# Aromatics, a strand edge and a helix end: a binder for a REase-associating protein

The target is the REase associating with pPIWI RE domain-containing protein from Streptosporangiaceae, and the binder is a 90-residue minibinder.

Target sequence: MNIRPVPLTYKGVTFRSTLEADWAATLDELGIYWQYEPIALQLPSGQHYLPDFYLPTLHTWAEVKGPHWERLDKPLELAKTLAVDWPGWQTHIHVVILEAAGPGDAASWRAPDTTGWGDLWLTDCGDCGLWTWITADGKCWRCGHTGGGTHPLYWPATANQQHSNGPGYPTLTMTRAPRPEQS

Starting binder sequence: MSARLSEEEARALLRELVGDDADAVLEAASEVELDEETGHLYVFVDTPEGAAEVFRIAAEHSDSVSLFVDRDEDGYPVLILNNGRPRRRR

Here is the predicted structure of the unmutated complex.
């Protein structure tokens, strides 16, 4: 028996799965704006890709890892297409995979092509105040500042699970979107 | 065949696609070209902020605008806006 994702309506949007709705609720708790399935993209390969979210203030497309067989080839192609080695651009994450891992629905995320874990933190930058990804260079892509503001540098939960000495870094617990009452 | 547009020409065509957001697209773009065969507008961007602004606007007009993401011949992103029809070979 295949277990199908259960649609869930949250803030007037019907998400294809409860995990997607929970991510929307989690982003709301952080004050991060999101657009659900805002527009299908045609990629250079000719393939069509409808990312689950666009996060305008992070300048990031997001794909939620769900129960379906979802390939990373489309988010990877998008990430590669948007990766620019232009002078003056700092490291920026254009595409992220959002997931939940471990007990208590700890939030996790990764870049589509990384084989490494734990070098992608999420925080509100301590200098510019905007949400940002922090990568191995340790810097906000907008202003170069290192360190969080009103939030710590959140570590993805899967990185803790894969490192043998689980570093005790702060993780983000997902907020669950309200489920409908049973009748 | 594509052709570089004057700012006035680009604004007029962009206004047909994204309405009052046309000026924001022009500010985000380094250049706009028209593919005369398809009517598609090629919006060249050279910053992450410019690309993000075009993405935001395209998403707000998603019932009338399609968006293709590609790279130009120099390896920079180009965002291609059209009237909801996909490109034939891309």
């Amino acid at each position: 028996m295949n277990i199908r994702p259960v649609p869930l309506t949250y803030k007037g949007v019907t998400f294809r799965s409860t995990l997607e709705a929970d991510w929307a609720a989690t982003l709301d708790e952080l004050g991060i704006y999101w657009q659900y399935e805002p527009i299908a993209l045609q990629l250079p390969s000719g393939q069509h890709y409808l990312p689950d979210f666009y996060l305008p203030t992070l300048h990031t497309w997001a794909e939620v890892k769900g129960p379906h067989w979802e390939r990373l080839d489309k988010p990877l192609e998008l990430a590669k297409t948007l990766a620019v080695d232009w002078p003056g651009w700092q490291t920026h994450i254009h595409v992220v995979i959002l997931e939940a891992a471990g007990p208590g629905d700890a939030a996790s995320w990764r870049a589509p092509d990384t084989t490494g874990w734990g070098d992608l933190w999420l925080t509100d930058c301590g200098d510019c105040g905007l949400w940002t990804w922090i990568t191995a260079d340790g810097k906000c892509w907008r202003c170069g500042h290192t360190g969080g503001g009103t939030h710590p540098l959140y570590w993805p939960a899967t990185a803790n699970q894969q490192h043998s000495n689980g570093p005790g870094y702060p993780t983000l617990t997902m907020t669950r979107a309200p489920r409908p009452e049973q009748s | 065949m594509s052709a570089r547009l004057s700012e006035e020409e680009a604004r007029a065509l962009l206004r047909e696609l994204v309405g009052d957001d046309a000026d924001a697209v022009l500010e985000a773009a380094s250049e706009v070209e028209l593919d005369e065969e398809t009517g598609h507008l090629y919006v060249f961007v050279d910053t992450p902020e410019g690309a993000a602004e075009v993405f935001r606007i395209a998403a707000e007009h998603s019932d009338s605008v399609s968006l293709f993401v590609d790279r130009d011949e120099d390896g920079y992103p180009v965002l291609i806006l059209n009237n909801g029809r996909p490109r034939r070979r891309r």

The site poses a mixed chemical problem. One part is rich in aromatic rings: target Y54, H59, W61, W86, W89 and W141. Beside it runs a strand, target L41 to L43, whose backbone can pair with a strand from a binder. Next comes a helix with nonpolar L78 and L82, and around its end, at K80, T81 and A83, backbone groups are open to hydrogen bonding. A binder has to satisfy greasy, aromatic and polar surfaces at once.

The starting binder lays its third helix on the aromatic part and its fourth strand along the target strand. Each variant below is made from the reference, meaning the best design so far. The structures and the binding effects alike come from computation; nothing here was measured, and whether any of these designs truly binds is unknown.

## F to Q at position 55

Q: Characterise the effect of the F to Q swap at position 55, in the binder's third helix, on binding to the target.

A: Binding is predicted to suffer badly, so the reference stays as it was. F55 rests against target Y54, W61 and L82. The model gives no reliable placement for Q55, so its contacts can't be read. A likely reason is polarity: glutamine's amide is a poor replacement for a nonpolar ring among such neighbours.

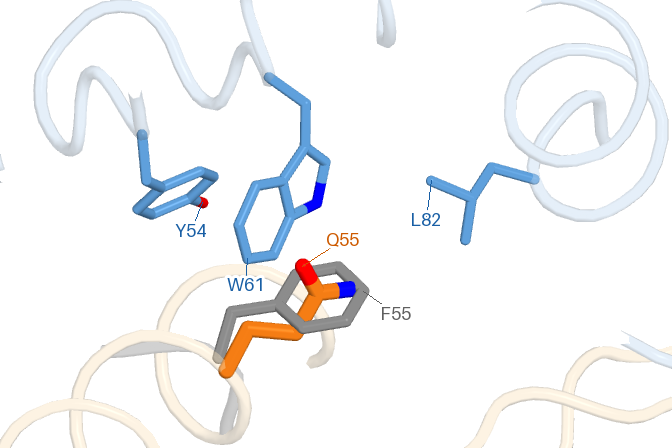
F55Q with target Y54, W61 and L82; the old side chain is gray, the new one orange and the target's residues blue. Here and below, any dashes link polar atoms that lie close in one sampled model; the text counts only contacts that most of the models share.

## F to V at position 68

Q: Answer with up, down, or flat: how does the F to V swap at position 68, in the binder's fourth strand, affect binding?

A: Up, by prediction, and V68 joins the reference. F68 touches target Q42, and so does V68. The contacts therefore don't explain the gain; they show only that a smaller nonpolar side chain keeps the same neighbour.

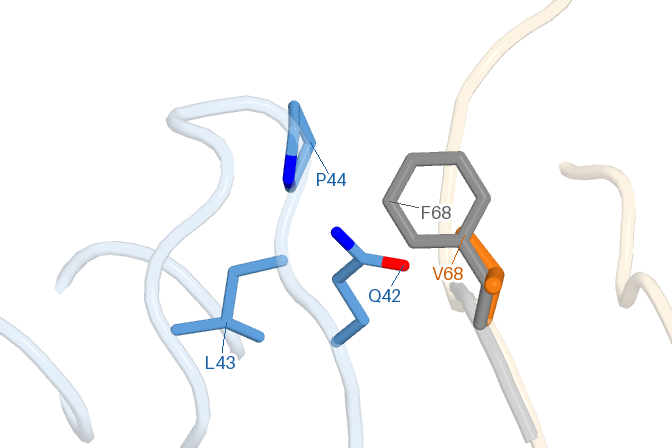
F68V beside target Q42, L43 and P44.

## E to K at position 49, E to F at position 60

Q: Does swapping E to K at position 49 and E to F at position 60, both in the third helix, strengthen the binding of the binder to the target?

A: No, the predicted binding gets weaker, and neither swap is kept. E49 lies against target W141, whereas K49 moves to W89. E60 only grazes Q35, and F60 finds no lasting partner on the target. P48 of the binder gains H92, which evidently doesn't compensate. The two swaps came together, so the loss can't be assigned to either.

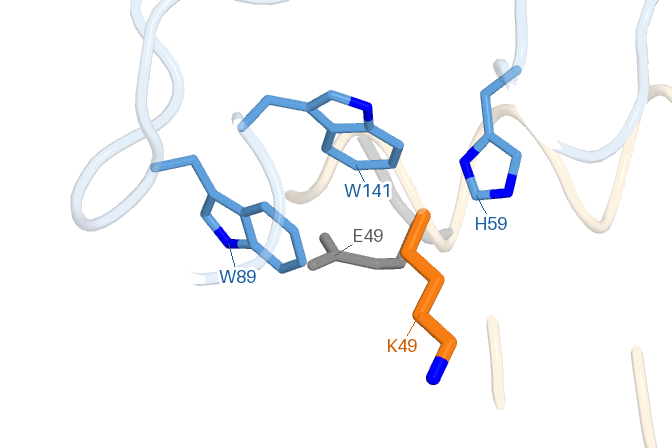
E49K near target H59, W89 and W141.

## E to Q at 60, V to L at 69, R to Y at 71

Q: What is the expected affinity change for the variant with E to Q at position 60, V to L at position 69 and R to Y at position 71?

A: A large decrease, so the reference is unchanged. R71's side chain hydrogen-bonds to the backbone of target K80, T81 and A83. Y71 has one hydrogen bond, to T81, and touches P44. L69 keeps the backbone pairing with Q42 but trades L78 and L82 for T81, while Q60 makes no steady contact. Losing arginine's hydrogen bonds probably hurts, though three swaps share the result.

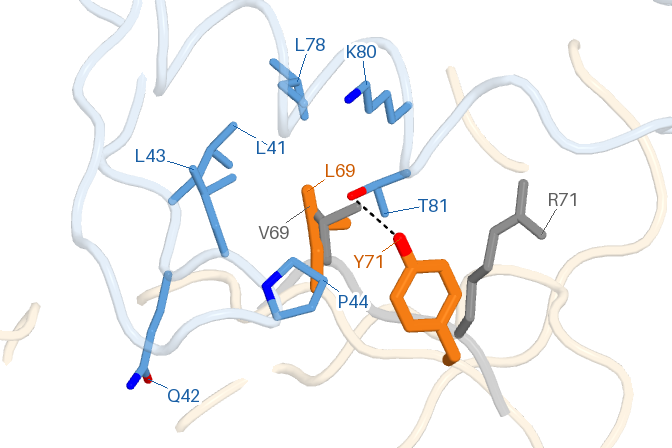
V69L and R71Y among target residues L41 to P44, L78, K80 and T81.

## A to P at position 58, A to T at position 59

Q: I was wondering whether you might tell me if changing A to P at position 58 and A to T at position 59 makes this binder a weaker binder of the target.

A: Yes, a much weaker binder by prediction, and both alanines stay. In the reference, A58 just brushes target I39 and A59 sits on P38. The variant has no dependable modelled pose to compare. Proline tends to disrupt helices, and both positions are in one, so that is a possible cause; the pair can't be separated.

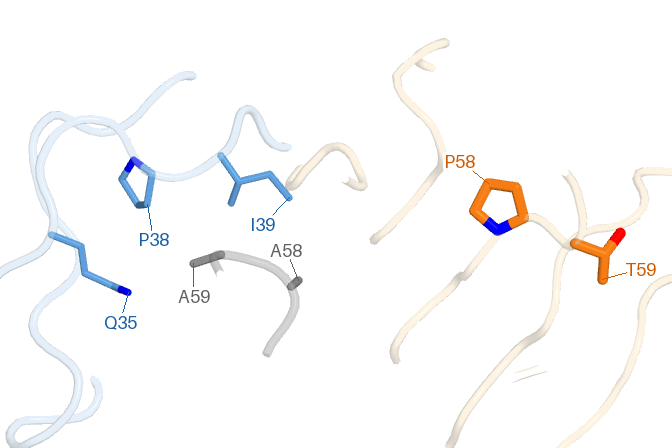
A58P and A59T beside target Q35, P38 and I39.

## R to Y at position 71, P to A at position 77

Q: Does the variant with R to Y at position 71 and P to A at position 77 give this binder better affinity for the target than the reference has?

A: No, far poorer affinity is predicted, and the reference stands. R71 holds its three backbone hydrogen bonds at K80, T81 and A83, and P77, in the fifth strand, covers target V84, W86 and W89. Neither new residue can be placed with confidence. Alanine offers less nonpolar surface than proline and tyrosine lacks arginine's charge, but the shares of blame are unknown.

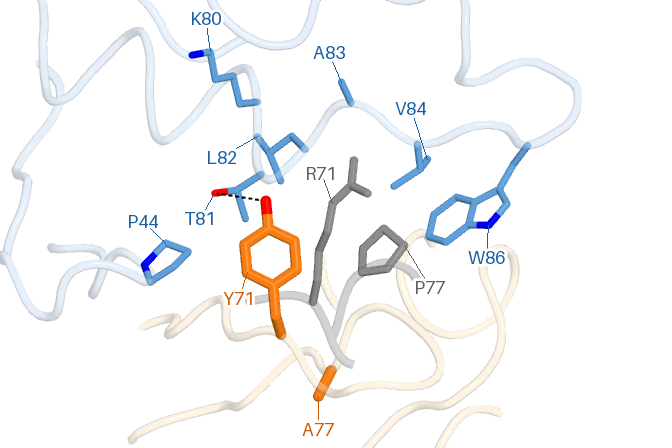
R71Y and P77A near target P44, K80 to V84 and W86.

## V to L at position 69

Q: Characterise the effect of the V to L swap at position 69 on binding to the target.

A: Binding is predicted to suffer severely, and V69 remains. This swap is alone, so the loss belongs to it. V69 touches target L41, L78 and L82; L69 keeps only L41, along with the backbone pairing to Q42. Nearby, E49 lets go of W141 and D70 of P44. Leucine is just as greasy, so its larger size is the likelier problem.

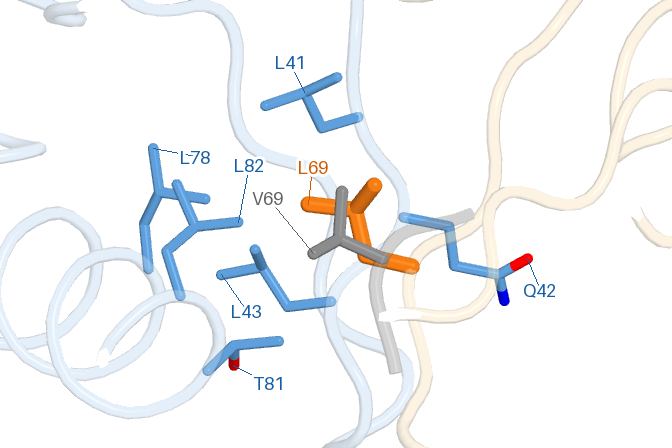
V69L with target L41 to L43, L78, T81 and L82.

## D to Y at 46, S to Y at 66, R to T at 71

Q: Answer with up, down, or flat: how does the variant with D to Y at position 46, S to Y at position 66 and R to T at position 71 affect binding?

A: Down, and by a wide margin in the prediction; nothing is carried forward. Y66 gains hydrogen bonds to target Q42 and H48, where S66 had no steady contact. Y46 only skims W86 and P87, while D46 rested on W86. T71 merely skims T81, without R71's hydrogen bonds. Threonine is short and uncharged, so that loss may outweigh the gain at 66, although the swaps weren't tested apart.

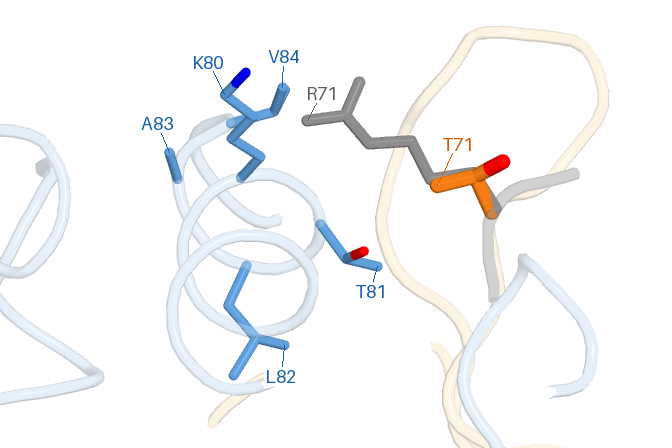
R71T beside target residues K80 to V84.

## P to G at position 48, F to Y at position 55

Q: Does swapping P to G at position 48 and F to Y at position 55 strengthen the binding of the binder to the target?

A: No, binding is predicted to get much weaker, and the reference keeps P48 and F55. P48 covers target W89 and W141; G48, with no side chain, has only slight contact with H59, W86 and W89. Y55 holds on to Y54 and W61 but loses L82. Less nonpolar contact at both positions is a plausible reason, with the division between them open.

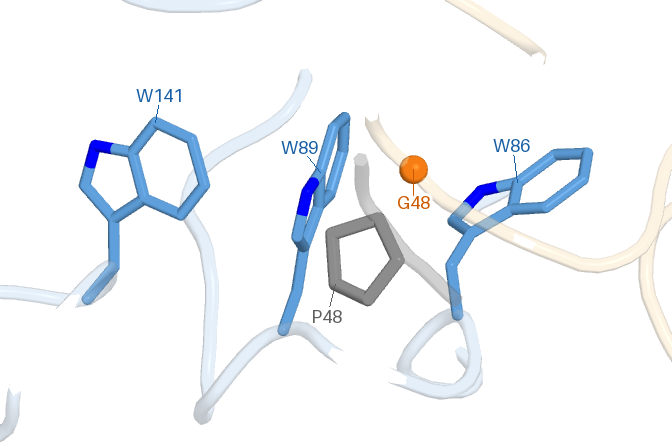
P48G near target W86, W89 and W141.

## L to V at 26, T to S at 47, A to V at 59

Q: What is the expected affinity change for the variant with L to V at position 26, T to S at position 47 and A to V at position 59?

A: An increase, and all three swaps enter the reference. A59 touches only target P38, while V59 reaches Q35, P38 and I39. Position 26 has no steady target contact before or after, and position 47 makes only slight contact in both. The added nonpolar surface at 59 is the likeliest source of the gain, but the test doesn't isolate it.

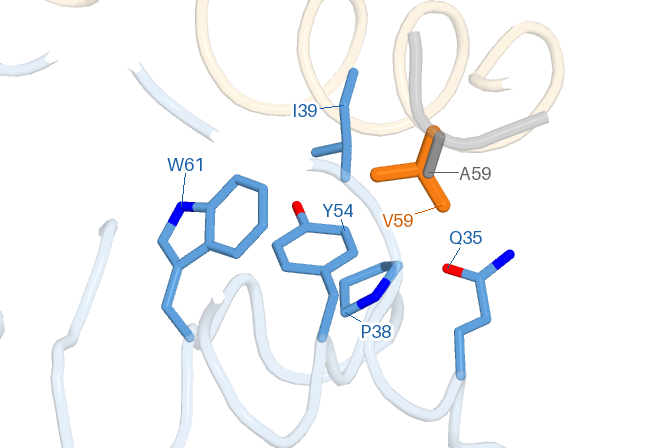
A59V with target Q35, P38, I39, Y54 and W61.

## R to W at position 71

Q: I was wondering whether you might tell me if the R to W change at position 71 makes this binder a weaker binder of the target.

A: Yes, a weaker binder by prediction, and R71 stays. W71 lies against target P44 and T81, but the hydrogen bonds to the backbone of K80, T81 and A83 are gone. Here the swap is alone. A large aromatic surface apparently can't replace arginine's polar, charged group.

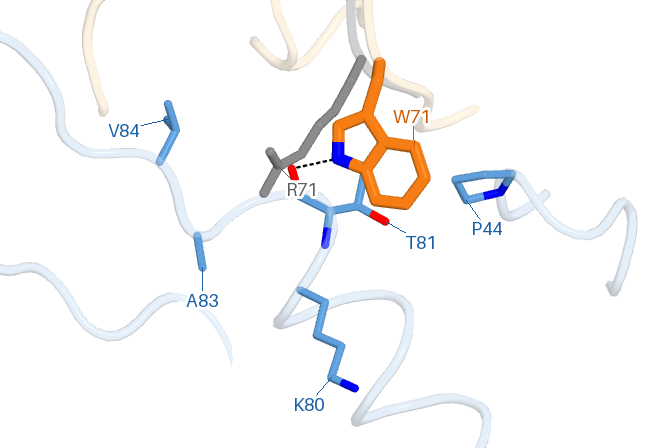
R71W beside target P44, K80, T81, A83 and V84.

## V to L at 45, P to A at 48, F to W at 55

Q: Does the variant with V to L at position 45, P to A at position 48 and F to W at position 55 give this binder better affinity for the target than the reference has?

A: No, much poorer affinity is predicted, and none of the three is kept. L45 settles on target W86, which V45 only grazed. A48 exchanges W86 and H92 for W89 and W141. W55 keeps Y54 and L82 but loses W61 and I93. Tryptophan may be too large for a place that suits phenylalanine, though the other swaps could contribute.

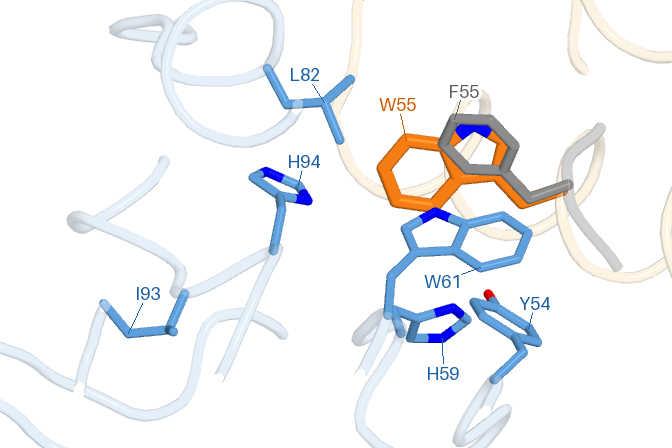
F55W among target Y54, H59, W61, L82, I93 and H94.

## D to S at position 46, A to F at position 52

Q: Characterise the effect of swapping D to S at position 46 and A to F at position 52 on binding to the target.

A: Binding is predicted to improve, and both swaps join the reference. A52, in the third helix, touches only target H59; F52 touches H59, W89, H92 and W141. S46 still grazes W86. P48 gives up H92 and V59 gives up I39. An aromatic ring among aromatic neighbours is the probable reason, although S46 came along with it.

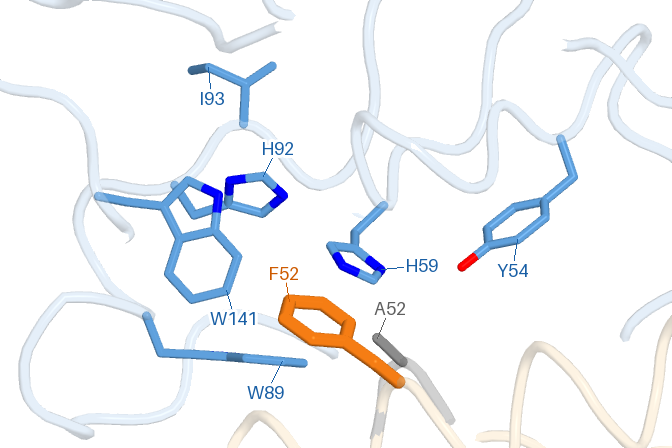
A52F with target Y54, H59, W89, H92, I93 and W141.

## V to L at position 59, Y to V at position 76

Q: Answer with up, down, or flat: how does the variant with V to L at position 59 and Y to V at position 76 affect binding?

A: Down, strongly, according to the model, so V59 and Y76 stay. V59 now contacts target Q35, P38, Y54 and W61, and Y76 brushes W86. The variant's own pose is too uncertain to interpret. Leucine's extra size may not fit at 59, but the loss could equally come from 76.

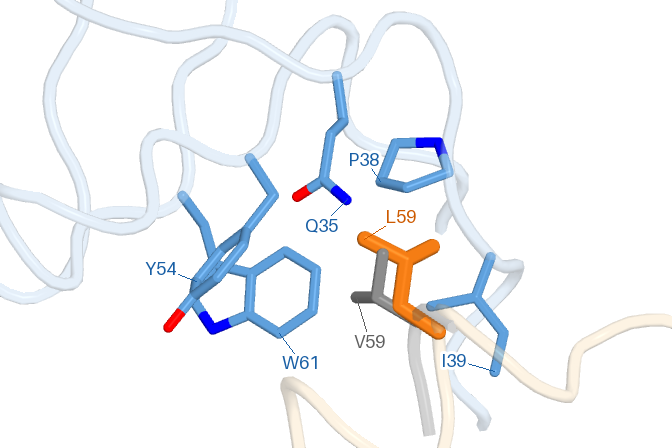
V59L beside target Q35, P38, I39, Y54 and W61.

## A to R at position 58

Q: Does the A to R swap at position 58 strengthen the binding of the binder to the target?

A: No, binding is predicted to get far weaker, and A58 remains. This swap is alone. A58 barely reaches target I39, and R58 has no trustworthy modelled position. A long, charged side chain is probably a poor match for a spot held by small alanine next to a nonpolar residue.

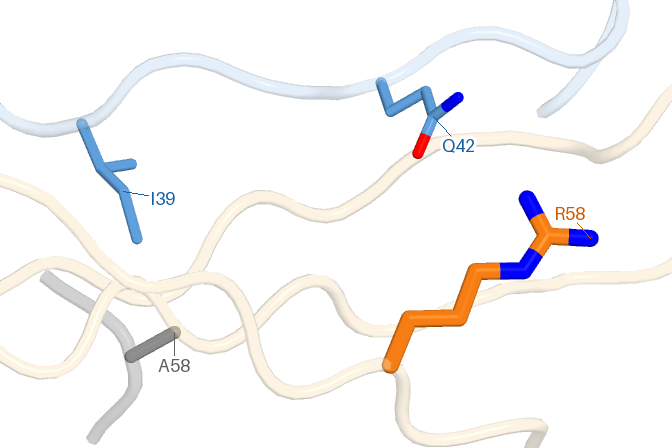
A58R near target I39 and Q42.

## V to Y at position 45, R to E at position 90

Q: What is the expected affinity change for the variant with V to Y at position 45 and R to E at position 90?

A: A large decrease, and the reference is unchanged. V45 only skims target W86, and R90 has no steady contact to lose. With no confident placement for Y45 or E90, the contacts leave the result unexplained, and neither swap can be singled out.

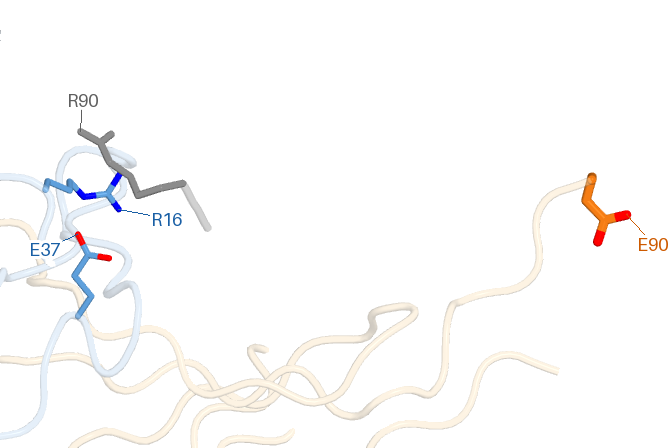
R90E near target R16 and E37.

## F to L at 55, V to A at 59, V to I at 69

Q: I was wondering whether you might tell me if changing F to L at position 55, V to A at position 59 and V to I at position 69 makes this binder a weaker binder of the target.

A: Yes, a far weaker binder by prediction, and all three are dropped. L55 only grazes target W61 and L82, which F55 holds firmly. A59 keeps P38 but loses Q35, Y54 and W61. I69 retains the backbone pairing with Q42 yet shifts from L78 and L82 to L41 and T81. Reduced nonpolar contact at 55 and 59 is a reasonable explanation, shared among the swaps.

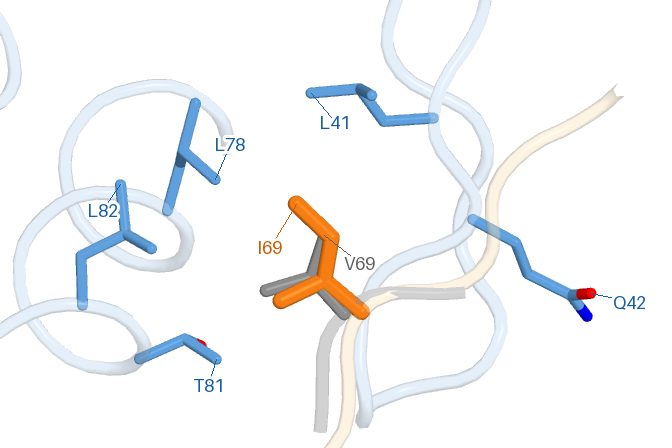
V69I with target L41, Q42, L78, T81 and L82.

## The best design

The best design is the reference left after the A to F swap at 52. It differs from the start by L26V, D46S, T47S, A52F, A59V and F68V, and is predicted to bind far better than the start.

Final binder sequence: MSARLSEEEARALLRELVGDDADAVVEAASEVELDEETGHLYVFVSSPEGAFEVFRIAVEHSDSVSLVVDRDEDGYPVLILNNGRPRRRR

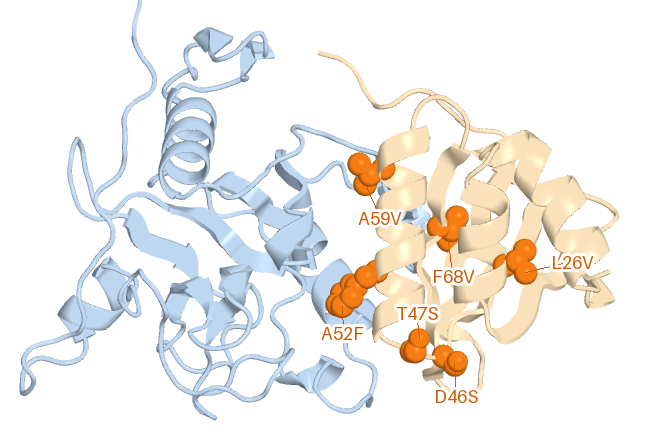
The whole final complex, target pale blue and binder pale orange, with the side chains that differ from the start as orange spheres.

## What this target wants from a binder

The predictions favor a nonpolar, partly aromatic helix over the target's rings. Phenylalanine at 55 is preferred to every replacement tried, though only glutamine was tested alone. Phenylalanine at 52 appears to suit H59, W89, H92 and W141. Proline at 48 seems worth keeping, since glycine and alanine appear only in losing combinations. At 59, valine looks better than alanine, threonine or leucine, always with other swaps present. Alanine at 58 is best left small: arginine alone is costly, and proline fails in company.

Along the strand, valine is favored at 68 over phenylalanine, and at 69 over leucine; isoleucine at 69 also loses, but in a group. Arginine at 71 is the clearest polar need: tryptophan alone weakens the predicted binding, and tyrosine and threonine fail in combinations. What to avoid, then, is giving up its hydrogen bonds to the target's backbone for greasy contact, putting polar groups in place of F55, or assuming that a larger side chain will fit wherever a smaller one does.